User: The target is the bacterial ribonuclease VapC: MIIVDTTIWIDYFNGIRTLHTDWLDDQLTRQRLGLTDLILCEVLQGVRDDRQWQQLRRDLLKFEVFETGGINLAIAAAQNYRRLRRQGLTIRATIDGLIATFCLLSGYELLHNDRDYDAFESALGLKVIHP

The starting binder is this nanobody: QVQLVESGGGLVQPGGSLRLSCAASGFDLSLFHMTWVRQAPGKGPEWIAVIYALGSIERTDSTKGRFTISRDNAKNTLYLQMTSLKPEDTALYYCAKINLKDGSPEYRGPGTQVTVSS

Backbone model:
């Protein structure tokens, strides 16, 4: 299972050509792809046009969407933040920590282009797709 | 199997209208960026219009707004509405998925012939 992060979904659906969107385009019919409810929220909140919002919601719901709420994930994400900080690594966004920890606990790979995840890969063993 | 089947071409008089169809199977049309391309005898391929996954459209200036790309996601079908047809529009018309790596069309069908002749 490969979790695709927020900015890559946005770039793909807007037709923006990057190494990451090229990889996603090639894999759409070949891989199990998914997103978290947090990613779904971030992608949809950025869409101003109601027709595009409805179409994007329908399209994203065709993938596996994981519910990531709950006490166990919250505690694990908080511990991961503290582990990284003790190693001198700073994480700017709580949501990135929740997404990364979800992938770590689930054994899932992440497709991202956000440096906030680099510490999770290097220090905590987050599996990352490098296009 | 990913397939695209173009239809709706034929012989039409100048000034006429025609709607081309592109039936997709084996993939979900709404997830992809789609295009219509034509190839006239003795010419290279010419892009006509693009519809992005979110529904935004780009059109070539060469058709001067006479051609409109659209899709029906429930029927998994892409359309090209052509109006005010001219003899210069005579060509084989293809639909294709856009490859994001280089922007090239990925053809999966035989195309549909449009012939504009008095």
């Amino acid at each position: 299972m490969i979790i695709v992060d927020t900015t890559i979904w946005i770039d793909y659906f807007n037709g923006i050509r990057t190494l990451h969107t090229d990889w996603l385009d090639d894999q759409l019919t070949r891989q199990r792809l998914g997103l978290t409810d947090l990613i779904l929220c971030e992608v949809l909140q950025g869409v101003r046009d109601d027709r595009q919002w409805q179409q994007l919601r329908r399209d994203l719901l065709k993938f596996e969407v994981f519910e990531t709420g709950g006490i166990n994930l919250a505690i694990a994400a908080a511990q991961n933040y503290r582990r990284l900080r003790r190693q001198g690594l700073t994480i700017r966004a709580t949501i990135d920590g929740l997404i990364a920890t979800f992938c770590l606990l689930s054994g899932y790979e992440l497709l991202h282009n956000d440096r906030d995840y680099d510490a999770f890969e290097s220090a905590l063993g987050l599996k990352v797709i490098h296009p | 199997q990913v397939q695209l089947v173009e239809s709706g071409g034929g012989l039409v008089q100048p000034g006429g209208s025609l709607r081309l169809s592109c039936a997709a199977s084996g993939f979900d049309l709404s997830l992809f960026h789609m295009t219509w391309v034509r190839q006239a005898p003795g010419k290279g391929p010419e892009w006509i219009a693009v519809i992005y996954a979110l529904g935004s459209i780009e059109r070539t200036d060469s058709t001067k707004g006479r051609f409109t790309i659209s899709r029906d996601n429930a029927k998994n079908t892409l359309y090209l509405q052509m109006t005010s047809l001219k003899p210069e529009d005579t060509a084989l018309y293809y639909c294709a998925k856009i490859n994001l790596k280089d922007g090239s069309p990925e053809y999966r069908g035989p195309g549909t012939q449009v012939t504009v002749s008095s």

Which site are we considering?

Expert: A mostly helical surface comprising VapC's Y12 to R17, parts of T21 to R30, and parts of Q52 to F63. Numbering is sequential along each chain, with no antibody scheme. All structures and outcomes here are computed, so they are plausible but unconfirmed by experiment.

Each variant is compared with the reference, the best design so far. Initially that is the starting nanobody, which has no reliable pose, so its residues have no assignable contacts.

User: Sort the binder's CDR2 mutation Y52P into one of three bins: stronger binder, weaker binder, or no change.

Expert: Weaker binder, as predicted, and still without a reliable pose. Proline may constrain the backbone unfavorably.

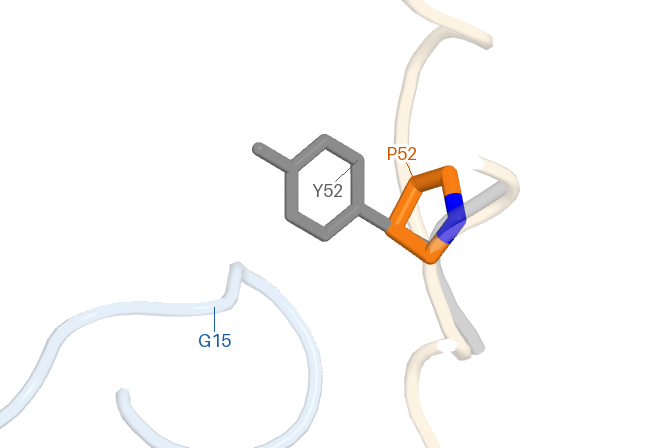
Y52P with target G15, showing the old side chain in gray, the new one in orange and the target in blue. Here and below, any dashes link polar atoms that lie close in one sampled model; some don't hold up in repeat predictions, and the text doesn't count them.

User: If you tried N99D in CDR3, what outcome would you anticipate?

Expert: A predicted decline. The pose stays uncertain, though an added acid might suit a site containing VapC's D22 and D25 poorly.

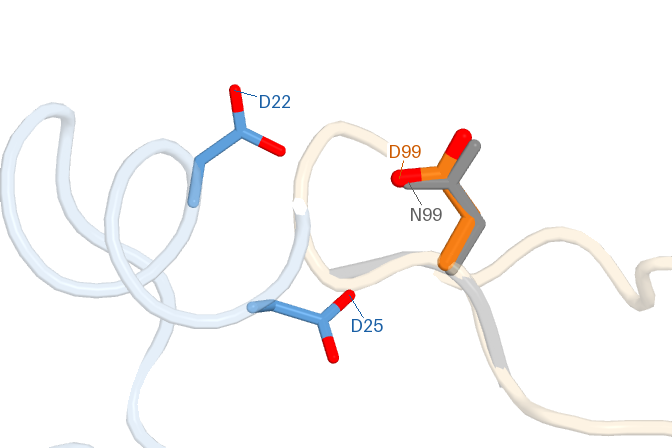
N99D with target D22 and D25.

User: Does G103E, also in CDR3, gain or lose affinity?

Expert: It is expected to lose affinity. There are no dependable contacts to explain why.

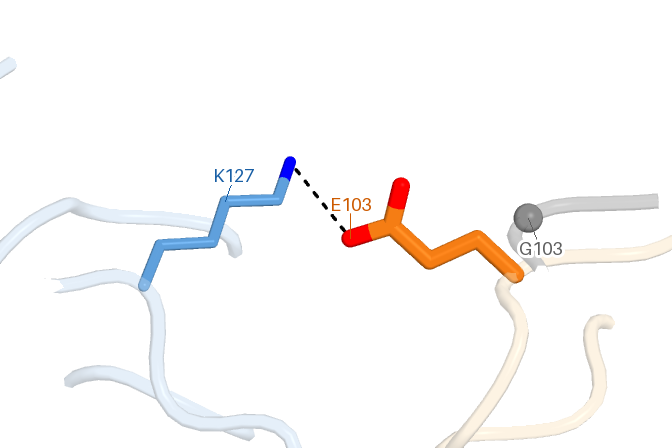
G103E with target K127.

User: Does H33I/D102E, spanning CDR1 and CDR3, help or hurt?

Expert: It hurts predicted binding. The placement remains unresolved, and neither mutation can be blamed alone.

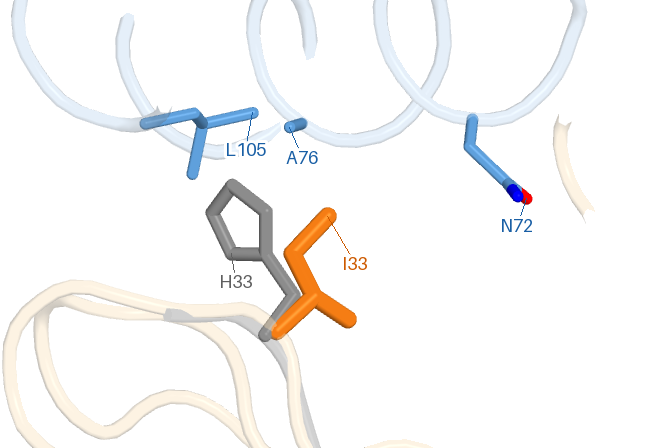
H33I with target N72, A76 and L105.

User: With N99Y/L100E in CDR3, is binding tightened or loosened?

Expert: Loosened, by the look of the prediction, with no trustworthy pose to suggest a cause. The start remains the reference.

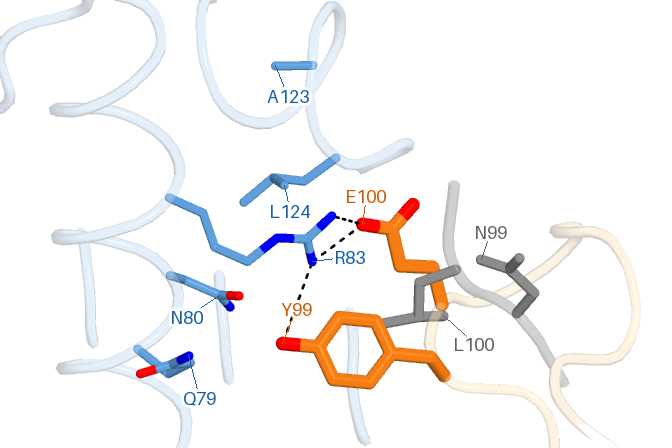
N99Y/L100E with target Q79, N80, R83, A123 and L124.

User: Which bin takes Y52F/I98Y, in CDR2 and CDR3: stronger, weaker or unchanged?

Expert: Stronger, by prediction, so this becomes the reference. A defined pose appears, with F52 resting against VapC's G15 and Y98 grazing its D25. Losing the hydroxyl may let ring 52 sit more comfortably against glycine's exposed backbone, but either mutation could be responsible.

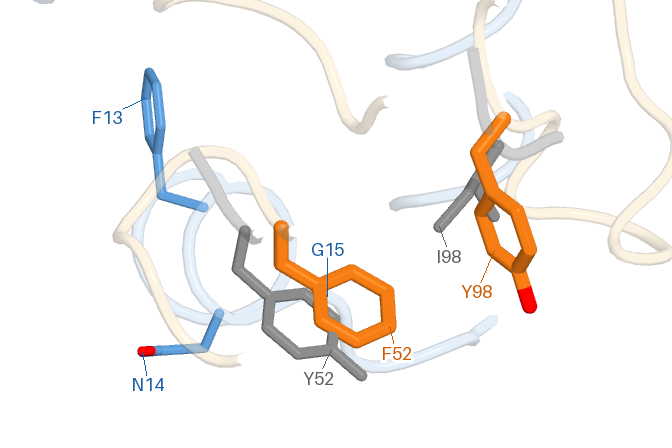
Y52F/I98Y with target F13, N14 and G15.

User: In this reference, CDR1's S30 hydrogen-bonds to target D59 and K62, while F52 lies against G15. What would you anticipate from S30N/F52H?

Expert: A decline in modelled binding, and the pose becomes uncertain. Asparagine may not reproduce serine's bonding geometry, or histidine may be too polar for the G15 contact.

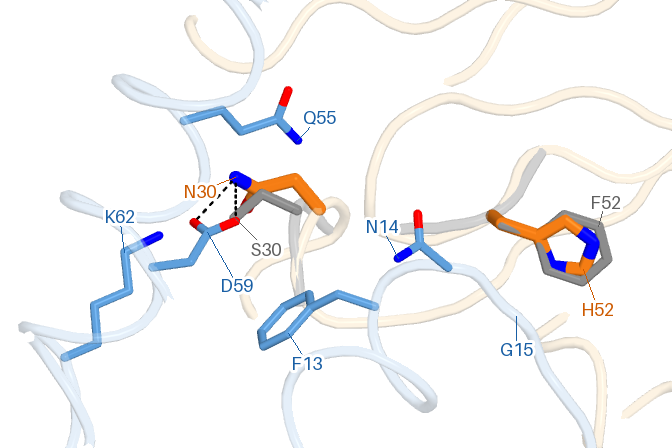
S30N/F52H with target F13 to G15, Q55, D59 and K62.

User: F52Q/D102Q replaces that same ring and a CDR3 acid that brushes target R17. Is affinity gained or lost?

Expert: Predicted affinity is lost, along with a clear placement. Removing an aromatic face or a negative charge near R17 could each contribute.

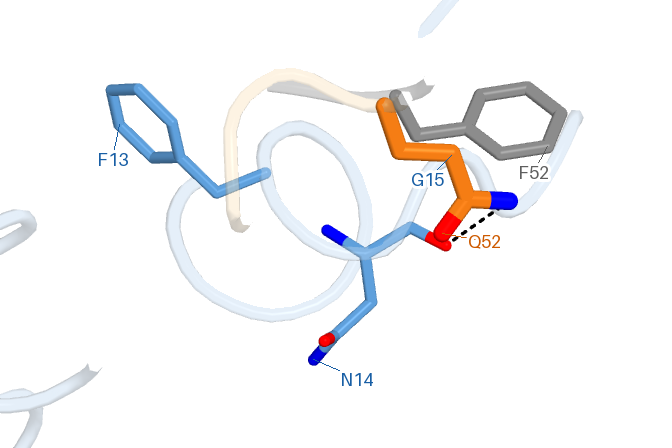
F52Q with target F13, N14 and G15.

User: CDR3's K101 has a backbone hydrogen bond with target R17 and leans on D22. Does K101D help or hurt?

Expert: It hurts greatly in the prediction, leaving no credible pose. The charge reversal probably sets up repulsion with VapC's D22 and neighboring acids.

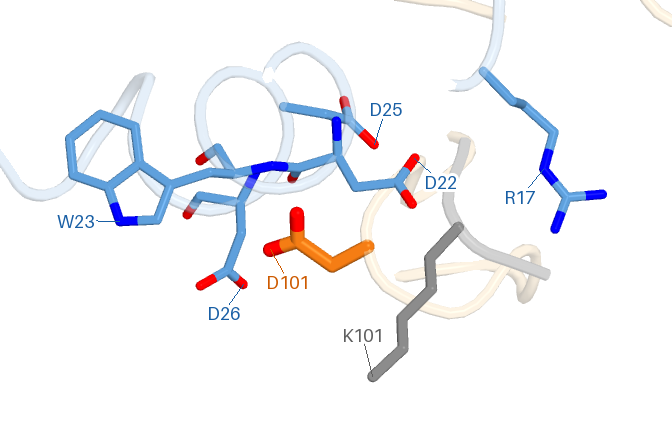
K101D with target R17, D22, W23, D25 and D26.

User: CDR1's L31 nestles against target F13, D59, K62 and F63, with a backbone hydrogen bond to Y12. CDR3's L100 meets target G15, R17, T21 and D25, with backbone bonds to R17 and D25. Does L31D/L100I tighten or loosen binding?

Expert: It loosens modelled binding sharply, and no firm pose remains. Aspartate likely fits badly between the target's phenylalanines and D59, while isoleucine's earlier branching may crowd the CDR3 backbone. Their effects cannot be separated.

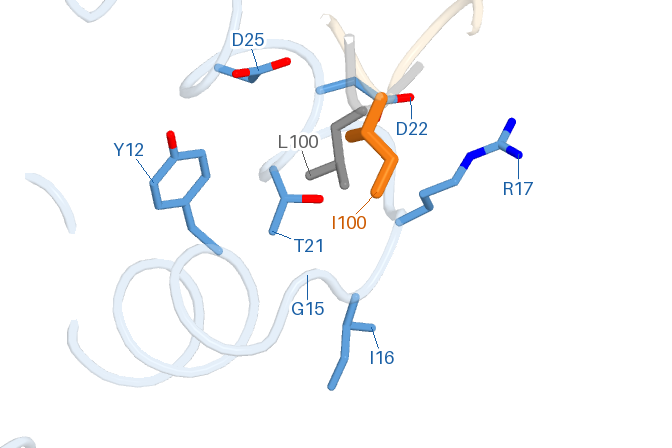
L100I with target Y12, G15 to R17, T21, D22 and D25.

User: S56H/L100Y changes that same CDR3 leucine and a CDR2 serine that skims target N14. Stronger, weaker or unchanged?

Expert: Much weaker, as computed, with the placement in doubt. Tyrosine may be too bulky for leucine's space, although S56H could also contribute.

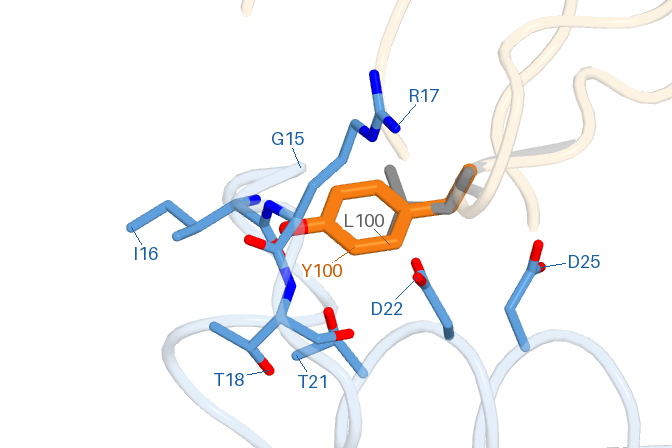
L100Y with target G15 to T18, T21, D22 and D25.

User: D102 makes only glancing contact with target R17. What would you expect from D102K?

Expert: A large predicted decline, with no settled pose. Lysine might repel R17 or alter the loop's shape, but so slight a contact hardly explains the size of the loss.

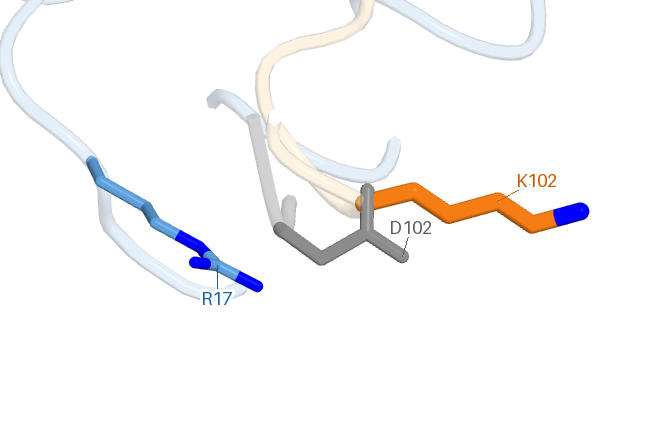
D102K with target R17.

User: N99 only just reaches target D25. Does N99R gain or lose affinity against the reference?

Expert: It gains substantially in predicted affinity and becomes the reference. R99 still only grazes D25, but the binder's E106 now forms a salt bridge with VapC's R30. Arginine may complement the nearby acids, consistent with N99D's decline, or help arrange CDR3 for that bridge.

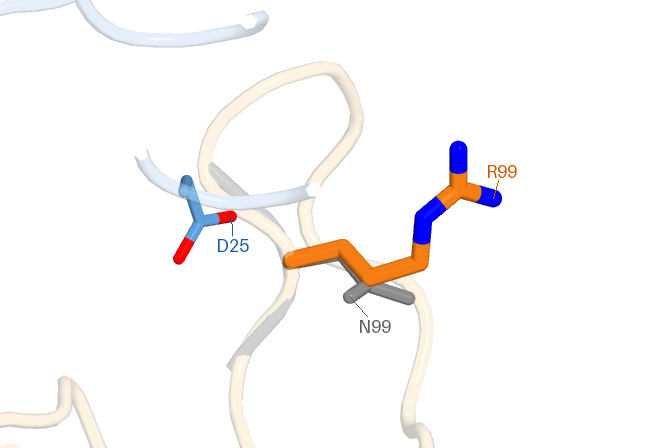
N99R with target D25.

User: CDR2's A53 sits against target F13 and has a backbone hydrogen bond with Q55, while S56 brushes N14. Does A53Q/S56D help or hurt?

Expert: It hurts computed binding badly, and the pose is no longer dependable. Glutamine may overfill the space beside F13, though the acid at 56 might matter too.

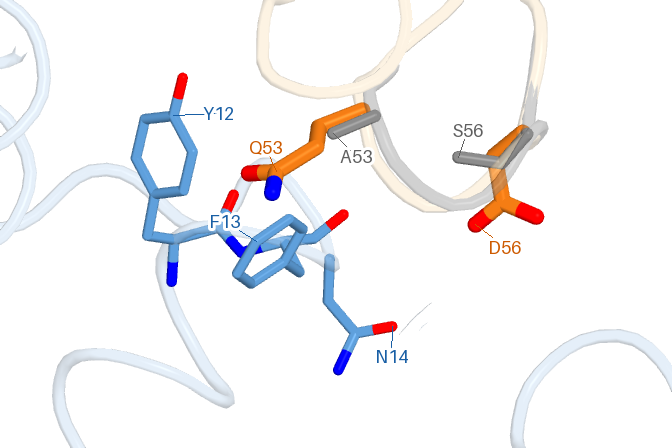
A53Q/S56D with target Y12, F13 and N14.

User: With A53D alone, at that same contact with F13 and Q55, is binding tightened or loosened?

Expert: Greatly loosened, the prediction suggests, without a convincing pose. Both replacements at 53 are larger and more polar than alanine, so the position probably needs something small and nonpolar.

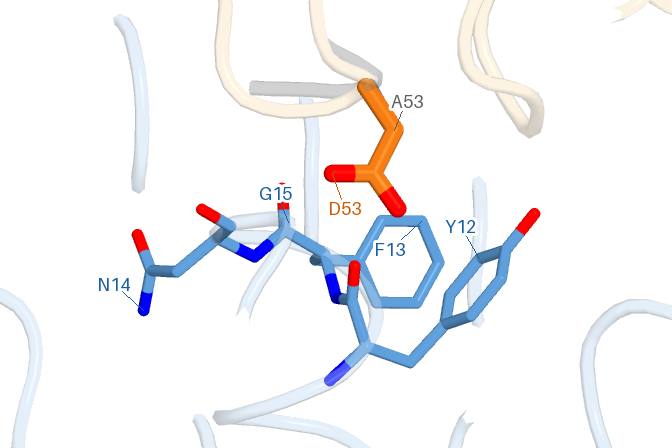
A53D with target Y12 to G15.

User: With R99 present, K101 has backbone hydrogen bonds with target R17 and D22 and still lies against D22. Is K101D now stronger, weaker or unchanged?

Expert: Far weaker, by prediction, and its placement is unclear. The neighboring arginine apparently cannot compensate for an acid facing D22.

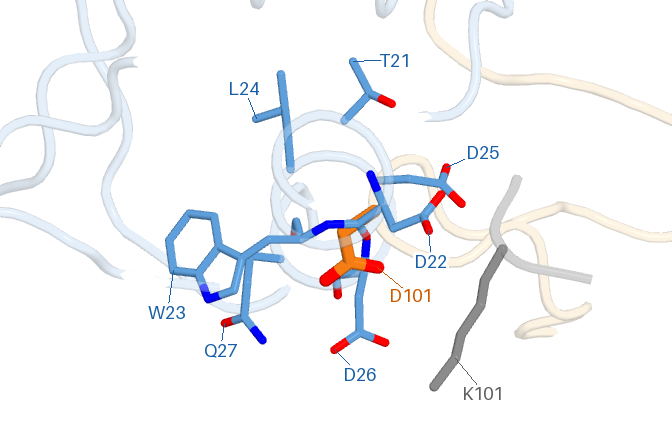
K101D with target T21 to Q27.

User: CDR2's L54 contacts target F13, Q52 and L56, and shares a backbone-to-backbone hydrogen bond with F13. What would you anticipate from L54T/K101D, which also replaces the lysine beside D22?

Expert: A steep decline in expected binding, with no reliable pose. Threonine offers less hydrophobic surface, but K101D alone already gives a large loss, so the effect of L54T is unknown.

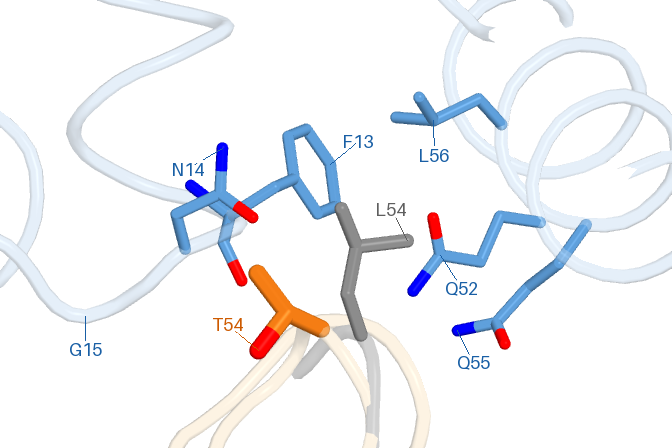
L54T with target F13 to G15, Q52, Q55 and L56.

User: Which design comes out best overall?

Expert: Y52F/I98Y/N99R, which has a confidently modelled interface and is predicted to bind far better than the start. Its sequence is: QVQLVESGGGLVQPGGSLRLSCAASGFDLSLFHMTWVRQAPGKGPEWIAVIFALGSIERTDSTKGRFTISRDNAKNTLYLQMTSLKPEDTALYYCAKYRLKDGSPEYRGPGTQVTVSS

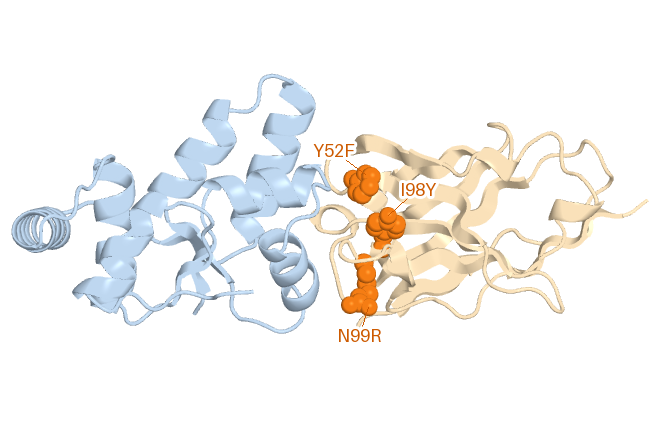
The final complex, with VapC pale blue, the binder pale orange and the Y52F/I98Y/N99R side chains as orange spheres.

User: What does this target want from a binder?

Expert: The predictions favor close, largely nonpolar packing around VapC's Y12 to G15, supplied by the binder's L31, H33, F52, a small A53 and L54. Backbone hydrogen bonds reinforce this patch. Beside it, binder L100 spans target G15, R17, T21 and D25, and binder F32 covers target L28 and T29.

Polar partners complete the modelled interface. Binder D28 forms a salt bridge with target K62, as do binder K97 with D25 and binder E106 with R30, although no variant probes those three binder residues. The predictions also favor keeping S30's short hydroxyl side chain by target D59 and K62, and placing positive side chains at 99 and 101, near target D25 and D22. Y98 is retained, but its own contribution is uncertain.

The clearest things to avoid, by prediction, are acids at 53, 99 and 101, proline at 52, glutamate at 103 and lysine at 102. Polar replacements at 31 and 52 and changes to L100 also look unfavorable, though only paired mutations support that. Above all, charge seems to need matching locally: positive beside VapC's acids, but not beside its R17.